The target is the large ribosomal subunit protein uL23 from Treponema pallidum.

Target sequence: MEHTDVVIAPVLTEKSNALRQQGKYVFRVAARATKIQIKQAVTQLFGVTVRRCTVMNVFGKKRRVRHRTGRTSGWKKAIVHVAAGQSIGVLERA

Starting nanobody, the first baseline: DVQLVESGGGLVQPGGSLRLSCAASESISSIYLLAWYRQGPGEQRELVAVITKKGIAEYADSVKGRFTISRDNAKNMVYLLMSNLRPEDTAVYYCNRDPYSPWGQGTQVTVSS

Computed backbone of the complex, before any changes:
Amino acid sequence: MEHTDVVIAPVLTEKSNALRQQGKYVFRVAARATKIQIKQAVTQLFGVTVRRCTVMNVFGKKRRVRHRTGRTSGWKKAIVHVAAGQSIGVLERA
Amino acid sequence: DVQLVESGGGLVQPGGSLRLSCAASESISSIYLLAWYRQGPGEQRELVAVITKKGIAEYADSVKGRFTISRDNAKNMVYLLMSNLRPEDTAVYYCNRDPYSPWGQGTQVTVSS
Repeated sequence: MEHTDVVIAPVLTEKSNALRQQGKYVFRVAARATKIQIKQAVTQLFGVTVRRCTVMNVFGKKRRVRHRTGRTSGWKKAIVHVAAGQSIGVLERA
Repeated sequence: DVQLVESGGGLVQPGGSLRLSCAASESISSIYLLAWYRQGPGEQRELVAVITKKGIAEYADSVKGRFTISRDNAKNMVYLLMSNLRPEDTAVYYCNRDPYSPWGQGTQVTVSS
């Protein structure tokens, strides 16, 4: 799995913006990605040292179509804490 | 370093639209993330939108549903389509790959009745 397949996109909510000020960055990641794969991908894509990676699954929404109930695809979120003095620059405020 | 030159700003009325352009001096096809930022009067520069190498876009909450970022790797261009503009969108807009790369002059967007 390529690093760009592991780290899908950054999350840019107000909560994630606040976390970036603490050196913590939120990403949408592949559903099958492990913490190790995520740490490696962030390191290679952005040139940073990852101190800690926390992962969580986000449920898909329920939806009904013609008497059937199903769920949209869920996704996995990762919070990546980078080493002190480092940053993922493209996501920083200037 | 890749040089990025912003253009397309101007004066618009509330509810109006503008398309900003960002021309790169070199190929952008290998750059994982490209972004638009803005700086309002007396404010810090803030991230507005980001687009991945694979074309996945993400937006700040304040512009979701109104702005669209895109990239054209063949033309070495990044775009920001702004719709339903509001006075609080008034700012100098910048395109960059990270805040440590040289900033361009930016392009002024003014939303005023």

Residues are numbered straight along each chain. The structures and the binding changes described here are a computational model's predictions; nobody has measured them.

Q: I56 sits in the binder's CDR2, lightly touching target residues I8, A9 and R28. What happens with I56->L?

A: The change is predicted to be deleterious, so the baseline stays. L56 keeps only a slight touch on I8 and loses A9 and R28. Leucine is as greasy as isoleucine but differently shaped, and that probably costs it the contact with A9.

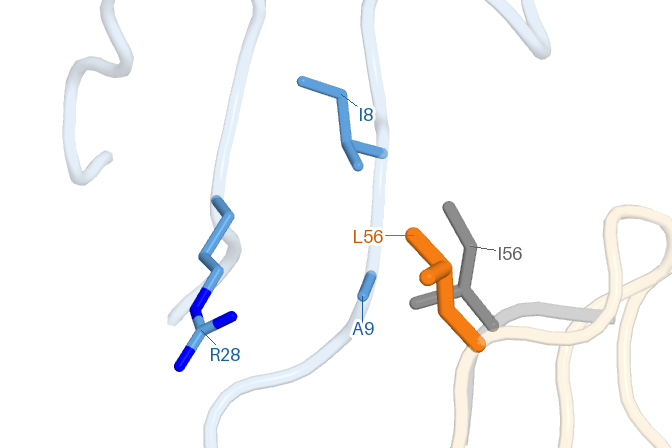
I56->L, with the old side chain in gray, the new one in orange and target residues I8, A9 and R28 in blue. In every panel, a dashed line is a polar contact in that particular model; the text follows the consensus of the predictions, so the two can differ.

Q: In CDR1, Y32 rests against the target's T4, L45 and F46, and its side chain hydrogen-bonds to the backbone of V7. In CDR2, Y59 just grazes L12. What do Y32->R and Y59->V do together?

A: This design is expected to be a much weaker binder, and it is not carried forward. The model cannot place either new side chain reliably, so there are no new contacts to interpret. Putting a charged arginine where an aromatic ring met L45 and F46 is a plausible problem, but the pair was tested together and the blame can't be divided.

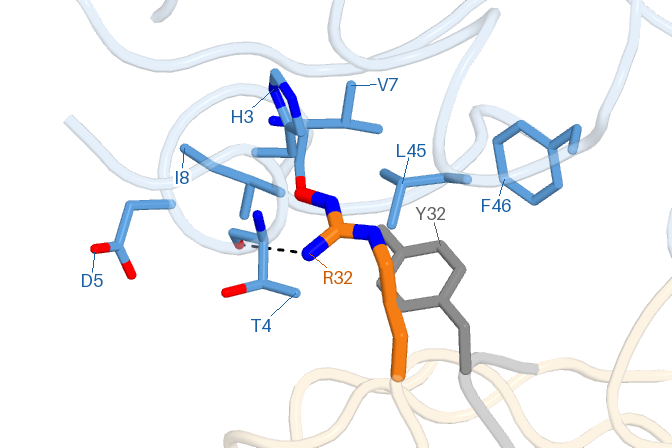
Y32->R beside target residues H3, T4, D5, V7, I8, L45 and F46.

Q: L33, also in CDR1, lies against the target's P10, F46 and V90. How does the larger, aromatic L33->F compare?

A: It is inferior by the score, and the baseline holds. F33 keeps all three contacts and adds F27, while E58 of the binder gains P10. More contact does not help here; perhaps the bulky ring fits too tightly, though the contacts alone don't show it.

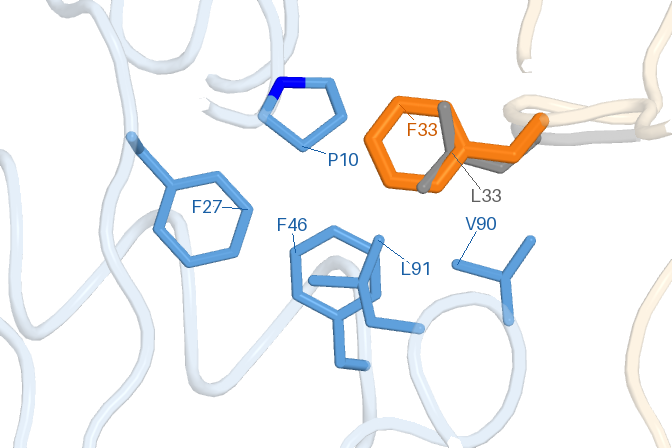
L33->F beside target residues P10, F27, F46, V90 and L91.

Q: In CDR2, E58 touches A9 and L12 and forms a salt bridge with the target's R28. In CDR3, Y100 hydrogen-bonds to S87 and lies on G89. What if E58->S and Y100->R are made together?

A: The modelled interface improves, and this design becomes the new baseline. On paper it loses a good deal: the salt bridge goes, R100 finds no lasting partner on the target, and the binder's D98 and P99 each drop a contact. In return, S58 keeps L12 and its side chain hydrogen-bonds to the backbone of P10. That small polar group may make up for part of the loss, but the two changes were never separated.

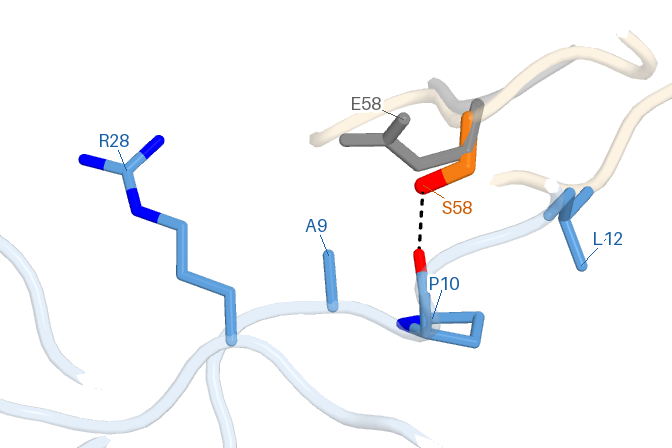
E58->S beside target residues A9, P10, L12 and R28.

Q: P99, in CDR3, now lies against the target's G89 and V90. What does P99->H do?

A: It is predicted to be beneficial and is carried forward. H99 makes two hydrogen bonds to the backbone of G89, one from its own backbone and one from its side chain, and it reaches E92, R93 and A94. Proline has no backbone N-H to offer and no polar side chain, so histidine probably gains from its greater capacity for hydrogen bonding.

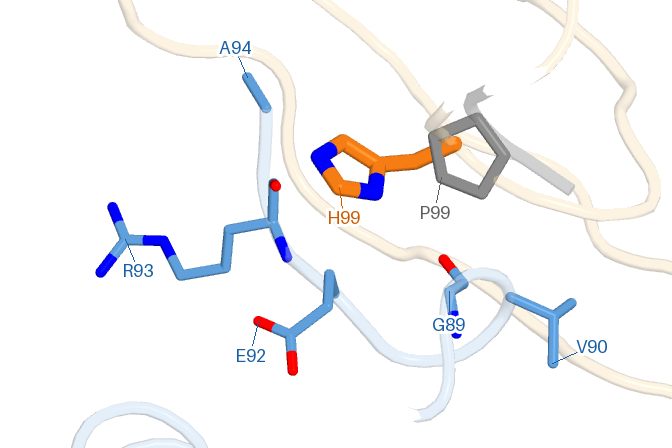
P99->H beside target residues G89, V90, E92, R93 and A94.

Q: L33 now touches P10, F46, V90 and L91, and H99 has the contacts just described. How do L33->I and H99->I fare as a pair?

A: The pair is expected to give a stronger binder, and it becomes the baseline. I33 keeps P10, F46 and V90 but lets go of L91. I99 gives up the side-chain hydrogen bond, keeps the backbone one to G89, and lies against G89, E92 and R93. Elsewhere, I56 settles more firmly on A9. Greasy side chains seem to suit both positions, though the gain can't be assigned to either one.

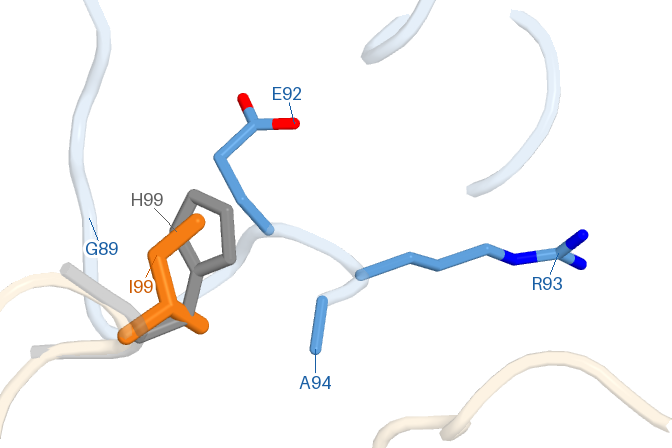
H99->I beside target residues G89, E92, R93 and A94.

Q: Y32 still has its contacts with T4, L45 and F46 and its hydrogen bond to the backbone of V7, while I56 touches I8 and A9. What do Y32->V and I56->T do?

A: They are predicted to be neutral together, so the baseline stays. V32 loses T4 and the hydrogen bond but holds on to L45 and F46. T56 keeps both I8 and A9. The retained greasy contacts may be what matters most at position 32.

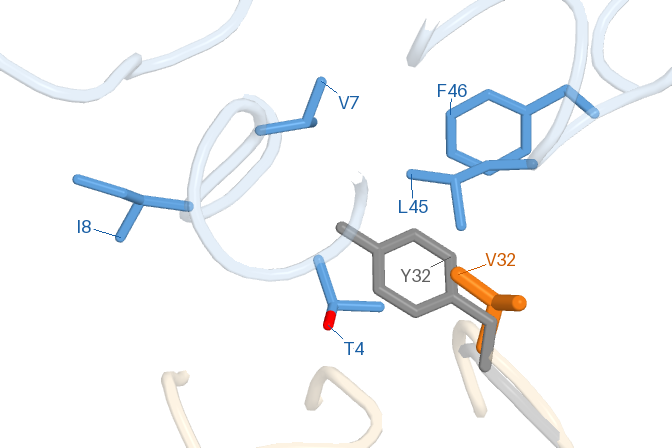
Y32->V beside target residues T4, V7, I8, L45 and F46.

Q: I33 lies on P10, F46 and V90. K54, in CDR2, touches T4 and forms a salt bridge with the target's D5. What follows from I33->L with K54->G?

A: The modelled interface deteriorates, and the change is dropped. L33 makes the same three contacts as I33, whereas G54 has no side chain and keeps no lasting contact. Losing the lysine's positive charge opposite D5 is the likelier cause, but the leucine can't be cleared.

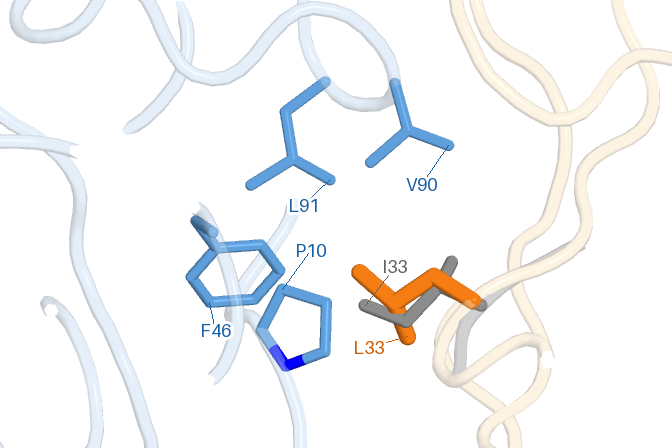
I33->L beside target residues P10, F46, V90 and L91.

Q: R97, in CDR3, only brushes the target's V90. Does R97->H matter?

A: By prediction, hardly at all: the design scores about level with the baseline, which stays. H97 brushes V90 just as lightly. A side chain with so little contact probably has little to lose.

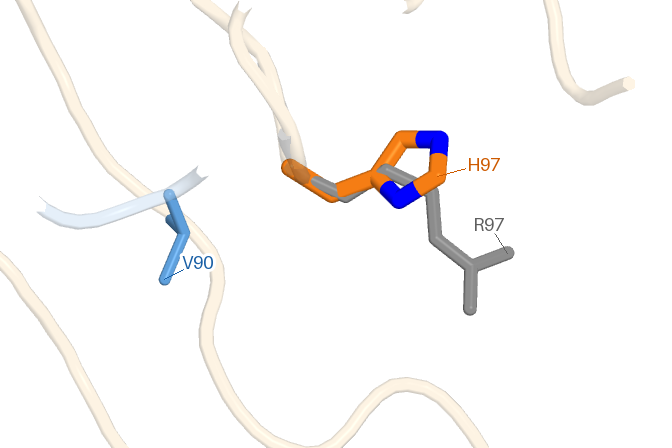
R97->H beside target residue V90.

Q: A35, in CDR1, is a small residue with a faint touch on V90. What does the much larger A35->W do?

A: It is expected to be a far weaker binder, and the baseline stays. The model gives no trustworthy placement for W35, so its contacts can't be read. The jump in size is the natural suspect.

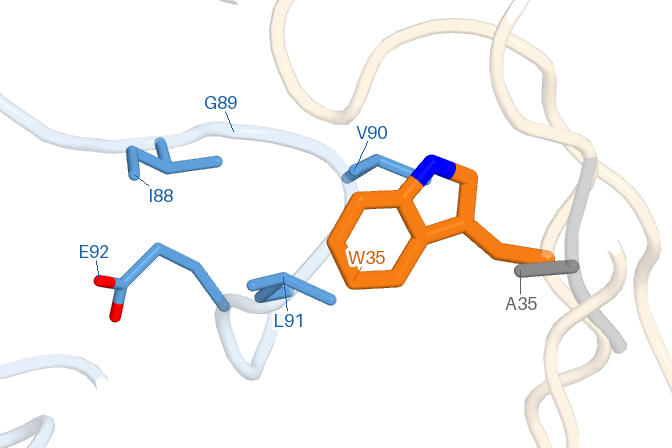
A35->W, laid onto the earlier design's pose, beside target residues I88, G89, V90, L91 and E92.

Q: What about a longer but flexible side chain at the same place, A35->M, together with K54->Y, which replaces the lysine paired with D5?

A: This design is inferior by a wide margin and is set aside. Neither M35 nor Y54 gets a dependable position in the model. Y54 cannot replace the lysine's positive charge and M35 is again larger than alanine, so either could be at fault.

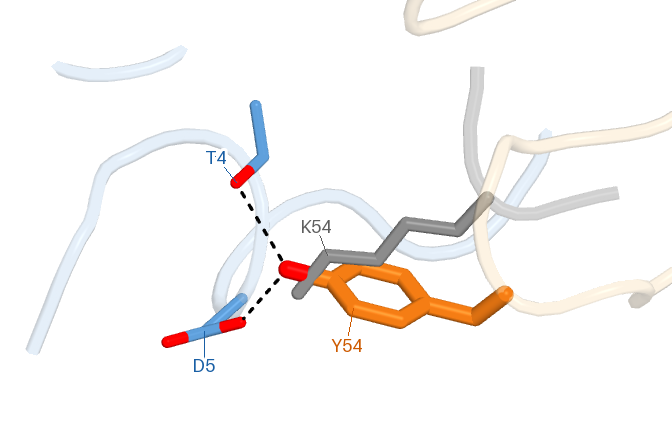
K54->Y beside target residues T4 and D5.

Q: D98, in CDR3, lies against the target's G89. What happens when D98->L is combined with Y32->W?

A: The prediction is strongly deleterious, and the baseline stays. W32 keeps all of the tyrosine's contacts and adds V7, and the binder's E46 gains a salt bridge with R93. L98, however, now sits on P10, V90 and L91, while I33 loses P10, F46 and V90. The new leucine may be displacing I33 from its greasy patch.

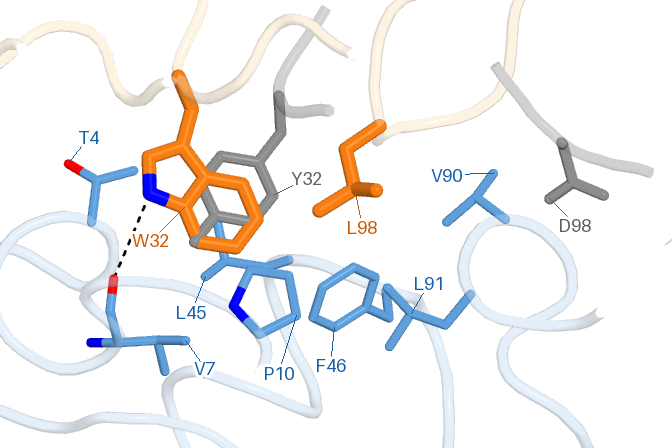
Y32->W and D98->L beside target residues T4, V7, P10, L45, F46, V90 and L91.

Q: How does the polar D98->H do, paired with Y59->G?

A: It is predicted to be a weaker binder, so nothing is carried forward. H98 still lies on G89 and G59 still grazes L12; the only listed loss is I99's contact with R93. These contacts explain little, and the two changes remain tangled.

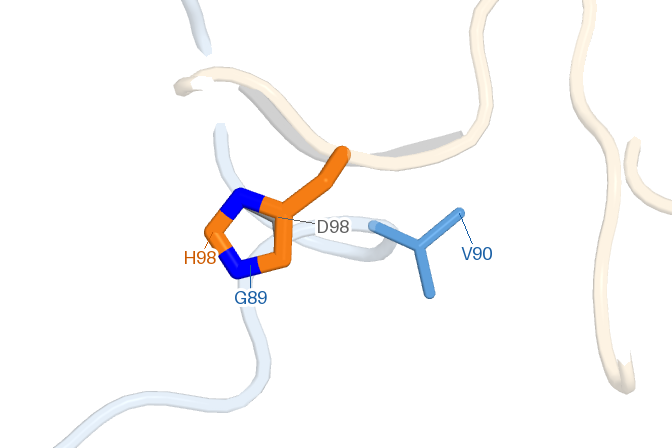
D98->H beside target residues G89 and V90.

Q: What if CDR1 becomes more polar, with Y32->Q and I33->E?

A: The modelled interface deteriorates, and the baseline is kept. Q32 holds only L45, losing T4, F46 and the hydrogen bond to V7. E33 still touches P10, F46 and V90, but a negative charge against such greasy residues is probably unfavorable. Two gentler shifts, S58 gaining P10 and D61 moving away from the like-charged E14, don't rescue the score.

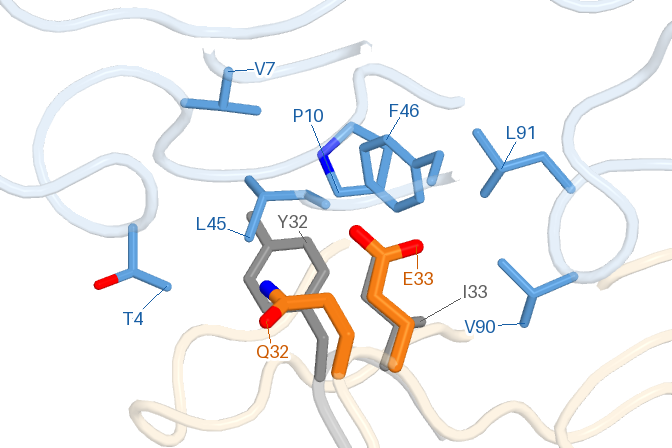
Y32->Q and I33->E beside target residues T4, V7, P10, L45, F46, V90 and L91.

Q: What does D98->R, a full reversal of charge, do on its own?

A: It is predicted to be severely deleterious, and the baseline stays. R98 lies on G89 just as D98 did, so the contacts don't account for the drop. The swapped charge may, since the target's own R93 is close enough to touch neighboring I99.

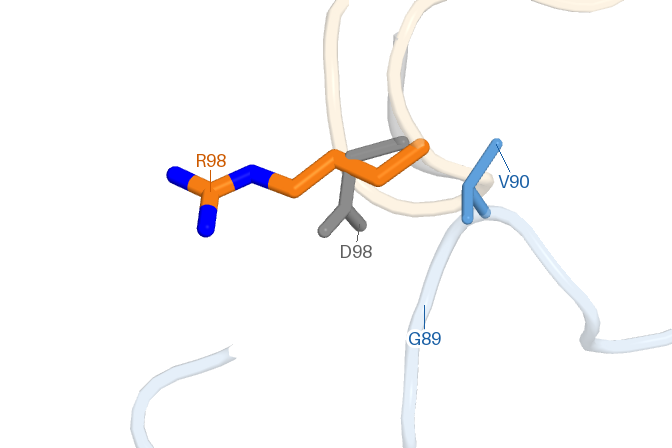
D98->R beside target residues G89 and V90.

Q: And Y32->V alone, without the earlier threonine?

A: It is neutral by prediction, and the baseline stands. V32 again keeps L45 and F46 while losing T4 and the hydrogen bond to V7. The tyrosine's polar contact therefore looks dispensable in the model.

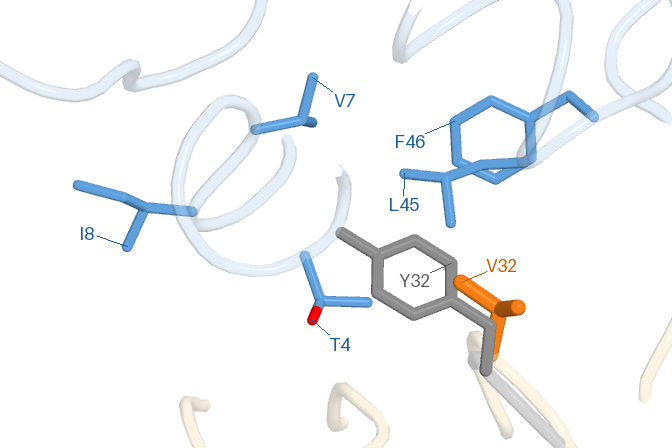
Y32->V beside target residues T4, V7, I8, L45 and F46.

The overall best is the design with L33->I and H99->I, predicted to be a far stronger binder than the start, from which it differs by L33->I, E58->S, P99->I and Y100->R: DVQLVESGGGLVQPGGSLRLSCAASESISSIYILAWYRQGPGEQRELVAVITKKGIASYADSVKGRFTISRDNAKNMVYLLMSNLRPEDTAVYYCNRDIRSPWGQGTQVTVSS

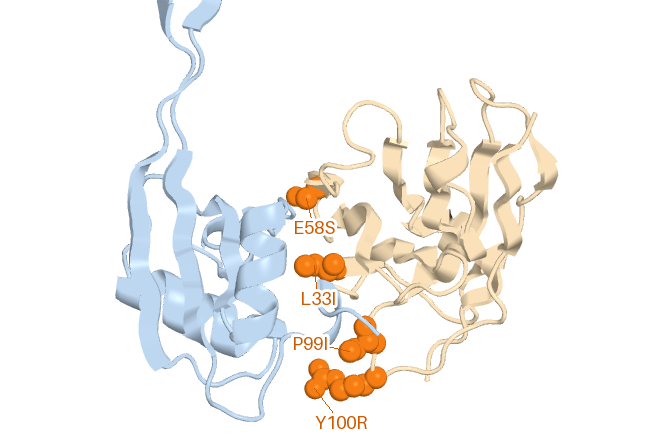
The whole final complex, with the target in pale blue, the binder in pale orange and the side chains that differ from the start as orange spheres.

So what does this target want from a binder? The predictions favor a greasy, mid-sized side chain at position 33, against P10, F46 and V90: phenylalanine alone scores worse, and glutamate does too, though alongside another change. Position 32 needs a side chain that covers L45 and F46, and valine serves about as well as tyrosine. Position 99 favors a residue whose backbone can bond to G89, with histidine and isoleucine both ahead of proline.

In CDR2, lysine at 54 is worth keeping opposite D5, and 56 should hold its contact with A9. Serine at 58 looks good, but only as tested with Y100->R.

Avoid bulk at 35, and keep the aspartate at 98: arginine alone is heavily penalized, and leucine and histidine also lose, each in company. Position 97 appears tolerant.